Designing an antibody against a bacterial NifU C-terminal domain

The binder covers a mostly helical surface of the target, where hydrophobic side chains lie among arginines and glutamates. That target is a bacterial NIF system FeS cluster assembly NifU C-terminal domain-containing protein, and the binder is an antibody Fv. Every structure and outcome here comes from computation, and no affinity has been measured.

Target: MTKSPIQSEVERVLDAMRPVIQEDGGDIELVSVDEAGNVKIRFQGACVSCPSRAMTLQSLIERNLREYVPGFASVTAEEA

Starting binder: VH: QVQLQQSGPELVRPGASVKMSCKASGYTFTIDIFHWVKQRPGQALEWIGMIETDTGSATLNQKFRGKATLNVDKSSNTAYMQLSSLTSEDSAVYYCARTYGGKSYWGQGTTLTVSS VL: DIQMTQSPASLSASVGETVTITCRASENVGIFLTWYQQKQGKSPQLLVYNADTLAEGVPSRFSGSGSGTQFSLKINSLQPEDFGGYFCQHSLGEPLTFGGGTKLEVK

Predicted starting complex, target first:
Amino acid sequence: MTKSPIQSEVERVLDAMRPVIQEDGGDIELVSVDEAGNVKIRFQGACVSCPSRAMTLQSLIERNLREYVPGFASVTAEEA
Amino acid sequence: QVQLQQSGPELVRPGASVKMSCKASGYTFTIDIFHWVKQRPGQALEWIGMIETDTGSATLNQKFRGKATLNVDKSSNTAYMQLSSLTSEDSAVYYCARTYGGKSYWGQGTTLTVSS
Amino acid sequence: DIQMTQSPASLSASVGETVTITCRASENVGIFLTWYQQKQGKSPQLLVYNADTLAEGVPSRFSGSGSGTQFSLKINSLQPEDFGGYFCQHSLGEPLTFGGGTKLEVK
């Protein structure tokens, strides 16, 4: 099955961000992308134990998705 | 048609403050991010910071902390930047910019001249 | 802060030639590299985002490439309207640093 264009672009953006997040001792997992452009992620590692770091990373993720992924609507984080 | 209209040129003395605006029109409002950029004559662009229109949350380049203050008025779809304690180094063209869905929009620029 | 080193700073070329401009990031920025064109006295115009994706309305003679720390903008078969300023910007993390720019002039 071919991935939707928006899921492919979201995956590309998130994968490009992972090295920066991993330098902080954390990581992220893509949980889902729906047809309306709503993205769900899950933080891992050091990001789970520090809420202010998780908020900062989510803001960076959201900016990159909003500005550069056509069709993006929202990003939310699930608890680990 | 999306447009960003910036306020007109400013001529001010050192030590003063200035507030410039960037009014957005031509689209249905969503959560937006407005960027502010400085360009001195013949020089590269400098990123000043950004502000999220829904929350008013601003992020500044550390170089501009204490120099720039960003605000937004959602009811008028206008972003504002105030520059304080002006010196000749602040003489530049200042742009506001918005990117959404892979499309980028820039204001026409506001020219600030700080002259003693 | 991530430094963006752009080269060359100045480039002379004739209509019909192919040119390449490069940017190097001091740290890995993934694909978060944007190219702008800026004509004298005008606002910047988006050319390429996400390293290799052409913005809407940009002619196909422009192309971006690279990832990580090394990026290029290539302009095939230069047209008269292509002369002007070019610069890159990363957008991975704050501050969103710009390259020093390249002035592309007619020979």

Numbering runs sequentially along each chain. Binder residues are marked heavy or light, and unmarked residues belong to the target. Each candidate is compared with the parent, the best design so far.

We begin with light S91->W + light E94->Q. The serine hydrogen-bonds to R63 through a backbone contact, while the glutamate only grazes L60 and R63. Is this candidate predicted to bind more strongly than the parent?

Result: No, far more weakly. No reliable pose emerges. Tryptophan may be too bulky here, or the charge near R63 may be missed.

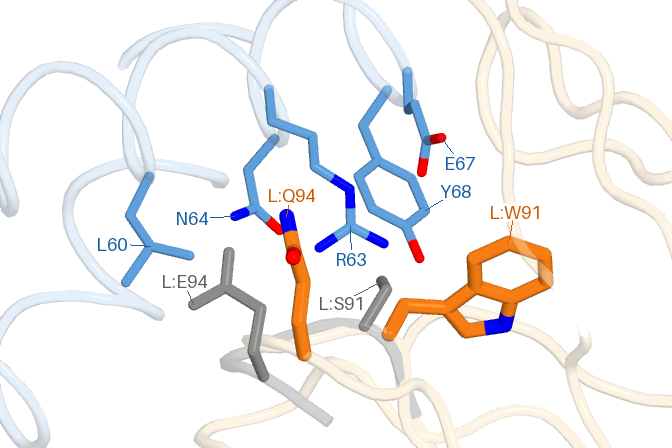
Light S91->W + light E94->Q near R63, N64 and E67, with old side chains gray, new ones orange and target residues blue. In every panel, a dashed line is a polar contact in that particular model; the description keeps to bonds found in a majority of the models.

Imagine a binder differing only by light F32->M. The phenylalanine, in CDR-L1, rests on V13, A16, M17 and N64. How would its predicted affinity compare?

Result: Higher, and it becomes the parent. Methionine trades M17 for Y68, and new hydrogen bonds join light N50 to the Y68 backbone and light S91 to N64. A slimmer side chain may let its neighbours settle closer.

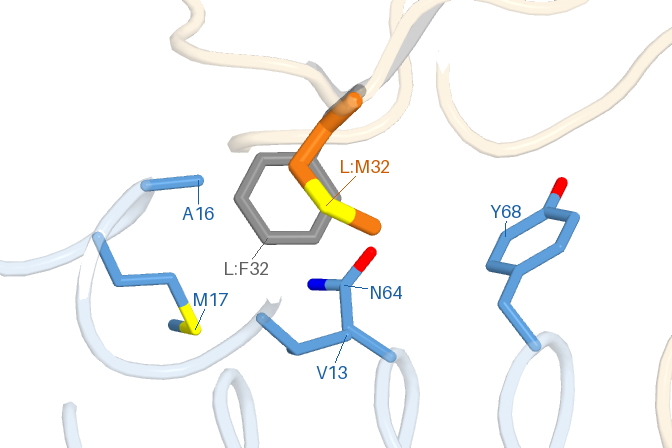
Light F32->M with V13, A16, M17, N64 and Y68.

Heavy I33 in CDR-H1 lies against R63, and heavy T99 in CDR-H3 against E67 and Y68. What is the expected effect of heavy I33->Y + heavy T99->I?

Result: Binding is expected to improve, and both mutations are kept. The partners are unchanged. A ring may cover the arginine better, and isoleucine may suit the ring of Y68, but this pair cannot divide the credit.

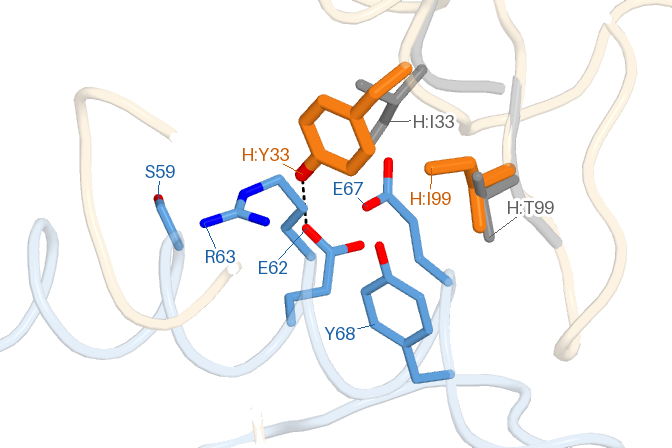
Heavy I33->Y + heavy T99->I near R63, E67 and Y68.

Heavy Y100 leans on R66, and the framework residue light Y49 on Y68. Should heavy Y100->G + light Y49->P count as a predicted gain of binding?

Result: No, the predicted loss is large. The candidate has no dependable pose. Both aromatic surfaces are gone, and glycine and proline may also disturb the backbone.

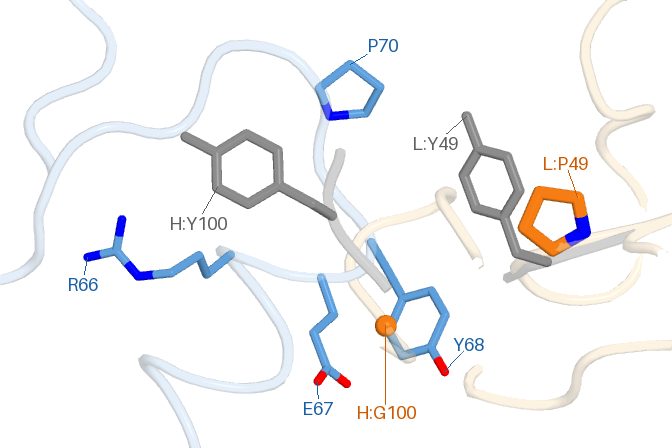
Heavy Y100->G + light Y49->P, laid onto the parent's pose beside R66, E67, Y68 and P70.

Heavy Y33->I restores the original residue where tyrosine now meets R63. Does it reduce predicted affinity?

Result: Yes, affinity seems to fall, so tyrosine stays. Isoleucine still touches R63, but light N50 loses a hydrogen bond to E9. This isolates a contribution from the tyrosine, plausibly its flat face against the arginine.

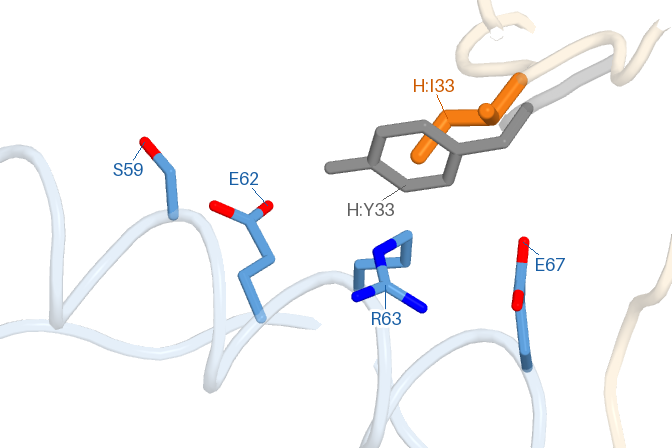
Heavy Y33->I with S59, E62, R63 and E67.

In CDR-L3, light S91 hydrogen-bonds with R63 and N64 and touches Y68, while light G93 hardly reaches L60 and R63. Is light S91->T + light G93->I a stronger predicted binder?

Result: Yes, stronger, and this is the new parent. Threonine keeps the backbone hydrogen bonds and the Y68 contact, isoleucine packs against L60, and light L92 gains backbone hydrogen bonds with R63 and N64. Added hydrophobic contact or a steadier loop could explain it, though neither mutation is tested alone.

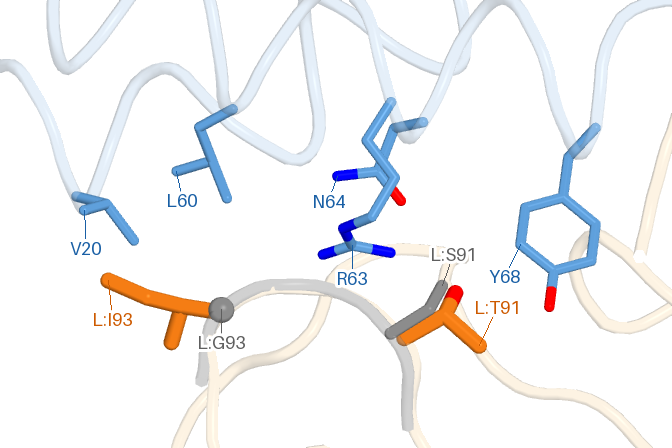
Light S91->T + light G93->I near L60, R63, N64 and Y68.

Suppose the only change is heavy S104->T, at a CDR-H3 position with no lasting target contact. Where would predicted affinity stand?

Result: Lower than the parent's. Threonine makes no steady contact either, yet heavy I31, Y100 and G101 lose their hold on R66. Heavy D32 picks up R66 and light T91 bonds to Y68, apparently without compensating. The added methyl may shift the loop.

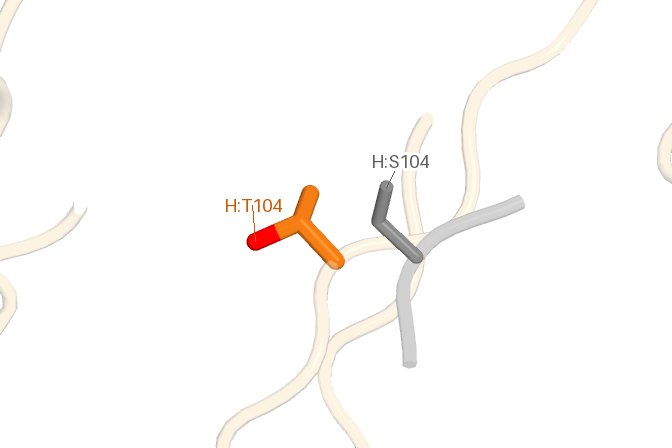
Heavy S104->T, with the parent laid onto the new pose and no target residue near enough to draw.

Heavy I31 touches R66, and light I31 touches R12. What should we expect from heavy I31->D + light I31->F?

Result: Binding is expected to diminish. Aspartate forms a salt bridge with R66, but phenylalanine moves to A16 and P19. Light N50 loses its bonds to E9 and R12, and light D52 its salt bridge with R12. The new charge pair seems not to repay those losses.

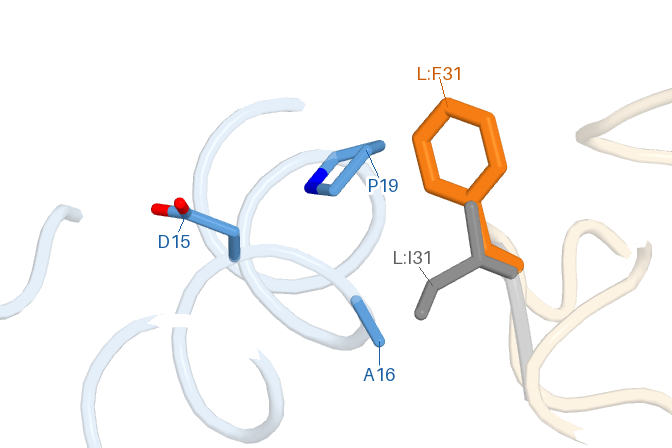
Light I31->F with D15, A16 and P19, the parent laid onto the new pose.

Consider heavy T55->S + light I31->F. The threonine, in CDR-H2, has no steady partner, and the isoleucine sits on R12. Is this a gain-of-binding candidate in the model?

Result: No, it is predicted to lose binding. Serine stays clear of the target, and phenylalanine covers R12 and A16. The hydrogen bonds from light N50 to E9 and light L92 to N64 disappear. Suspicion falls on the phenylalanine, shared with the previous candidate.

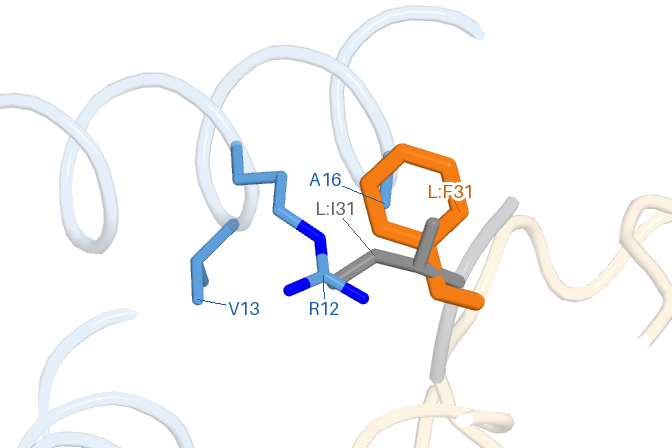
Light I31->F with R12, V13 and A16.

Heavy Y33 covers R63, and light Y49 spans Y68 and P70. Does heavy Y33->L + light Y49->D lower computed affinity?

Result: Yes, it seems to drop sharply. Leucine touches R63, R66 and E67, but aspartate gives up P70. Heavy I99 leaves Y68, heavy Y100 and G101 let go of R66, and heavy E52 nears the like-charged E62. Removing both rings probably unsettles the interface.

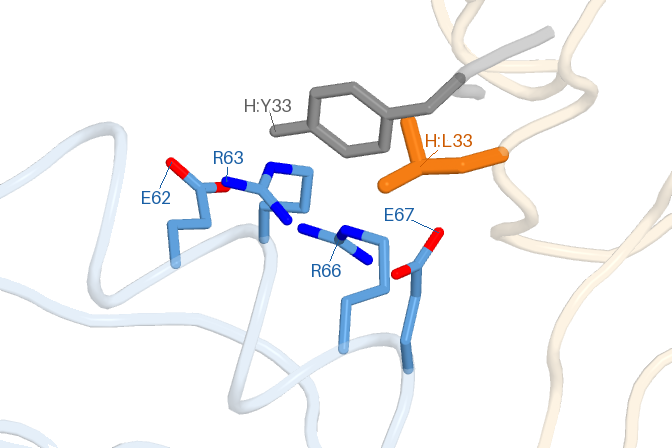
Heavy Y33->L with E62, R63, R66 and E67.

Heavy I31 rests on R66, and heavy G101 pairs its backbone with those of R66 and E67. Is heavy I31->D + heavy G101->D predicted to outbind the parent?

Result: No, they are about equivalent, and the parent stays. Heavy D31 hydrogen-bonds with R66, while heavy D101 keeps the backbone pairing and reaches P70 and the G71 backbone. The cost of taking carboxylates out of water, or heavy E52 approaching E62, may offset these additions.

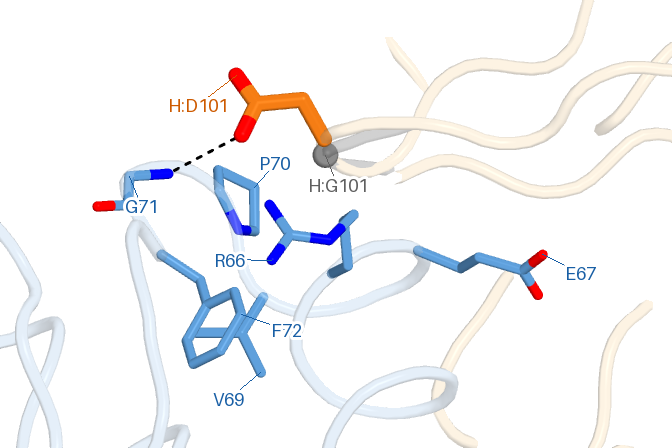
Heavy G101->D with R66, E67, P70 and G71.

Picture the parent with heavy Y100->S + light I31->P, replacing side chains that lie on R66 and R12 respectively. How would modelled affinity compare?

Result: It is lower. Proline still meets R12, but serine only brushes R66 and E67. Lost cover over R66 is a likely cause, though proline may also strain CDR-L1.

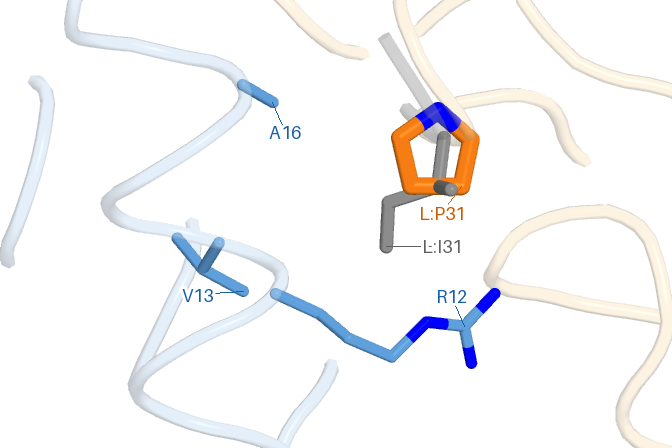
Light I31->P with R12, V13 and A16.

Take heavy G101->D alone, at the glycine bonded to the R66 and E67 backbone. What effect is expected?

Result: Essentially none on predicted binding. The pairing survives and P70 and G71 are reached again, while light L92 loses its bond to R63. Extra contacts need not add strength. By comparison, heavy I31->D also looks roughly neutral.

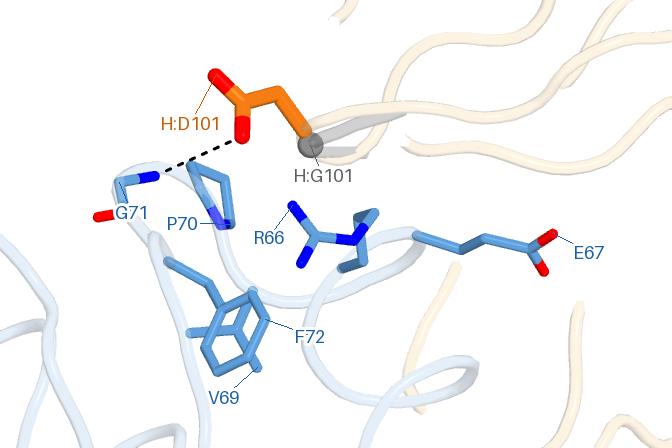
Heavy G101->D beside R66, E67, P70 and G71.

Now take light I31->F alone, replacing the isoleucine against R12. Does it qualify as a predicted gain?

Result: No, predicted binding weakens. Phenylalanine touches R12 and light M32 reaches M17, but light N50 loses E9, as in every candidate with this ring. Its bulk probably disturbs the nearby polar contacts, and it could account for those earlier losses.

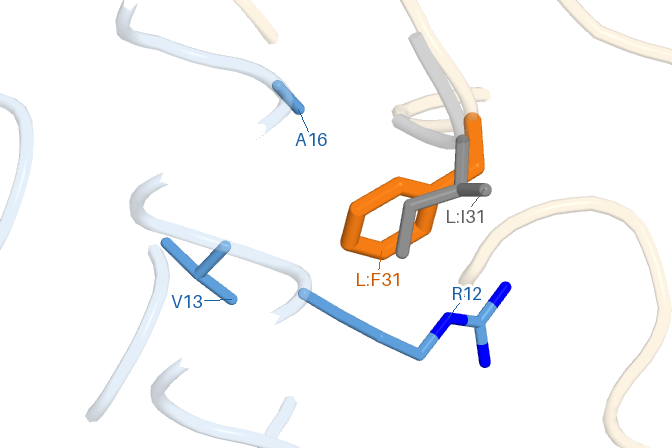
Light I31->F beside R12, V13 and A16.

Heavy G101 holds the R66 and E67 backbone, while light L92 covers M17 and V20 and makes backbone bonds with R63 and N64. Does heavy G101->L + light L92->Q reduce predicted affinity?

Result: Yes, it appears to decrease. Those contacts persist, leucine adds P70 and F72, and glutamine bonds to the A16 backbone. The contacts do not explain the loss, though a polar amide may suit M17 and V20 poorly.

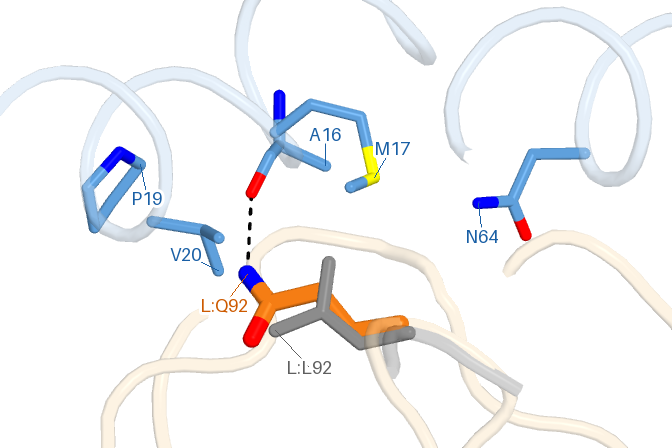
Light L92->Q with A16, M17, V20 and N64.

Light Y49 lies across Y68 and P70, and light L92 across M17 and V20. Is light Y49->I + light L92->V predicted to bind more tightly?

Result: No, more weakly. Isoleucine keeps only Y68 and valine only M17, and the backbone bonds from light 92 to R63 and N64 vanish. Both replacements are hydrophobic but seem too short.

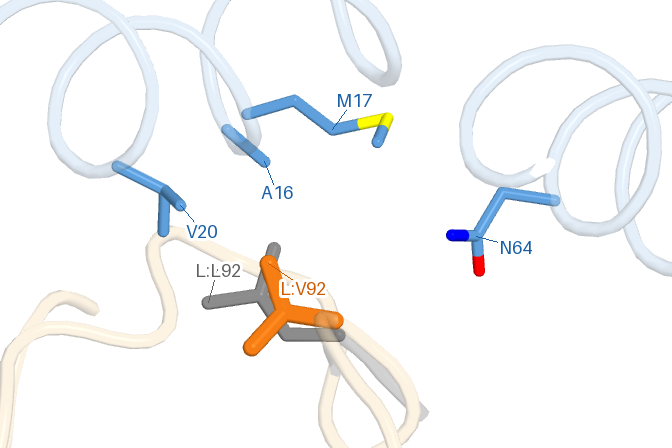
Light L92->V with A16, M17, V20 and N64.

Imagine heavy Y33->W + light M32->I, where tyrosine meets R63 and methionine meets V13, A16 and N64. How would computed affinity compare?

Result: It is roughly unchanged, so the parent is retained. Tryptophan spreads over E62, R63 and R66, while isoleucine loses N64. Heavy I31 gains a backbone bond with R66, and light L92 loses one with R63. Both mutations may be tolerated, or their effects may cancel.

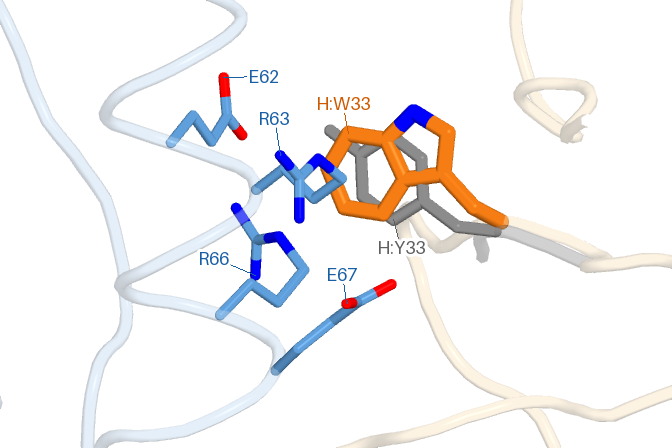
Heavy Y33->W with E62, R63, R66 and E67.

The best design carries heavy I33->Y + heavy T99->I + light F32->M + light S91->T + light G93->I. Its modelled interface is confident, and it is predicted to bind far better than the start.

Final binder: VH: QVQLQQSGPELVRPGASVKMSCKASGYTFTIDYFHWVKQRPGQALEWIGMIETDTGSATLNQKFRGKATLNVDKSSNTAYMQLSSLTSEDSAVYYCARIYGGKSYWGQGTTLTVSS VL: DIQMTQSPASLSASVGETVTITCRASENVGIMLTWYQQKQGKSPQLLVYNADTLAEGVPSRFSGSGSGTQFSLKINSLQPEDFGGYFCQHTLIEPLTFGGGTKLEVK

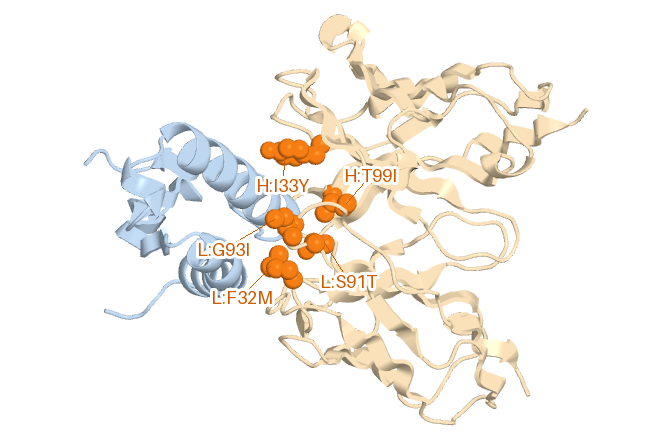
The final complex, with the target pale blue, the binder pale orange and the mutated side chains as orange spheres.

What does this target want? The predictions favor a binder centred on R63 through Y68, with an aromatic at heavy 33 over R63 and, on evidence from paired mutations, tyrosines at heavy 100 against R66 and light 49 across Y68 and P70. Heavy H35 and the backbone of heavy G101 and G102 hold E67, and heavy I99 adjoins Y68. On the hydrophobic side, they favor methionine at light 32 over V13 and A16, leucine at light 92 over M17 and V20, and compact threonine at light 91 together with isoleucine at light 93 against L60.

They also favor preserving the polar contacts of light N50 and D52 with E9 and R12. They argue against phenylalanine at light 31, threonine at heavy 104, stripping the interface tyrosines and, less certainly, bulk at light 91 or a short or polar residue at light 92. Added aspartates near R66 bring no predicted benefit.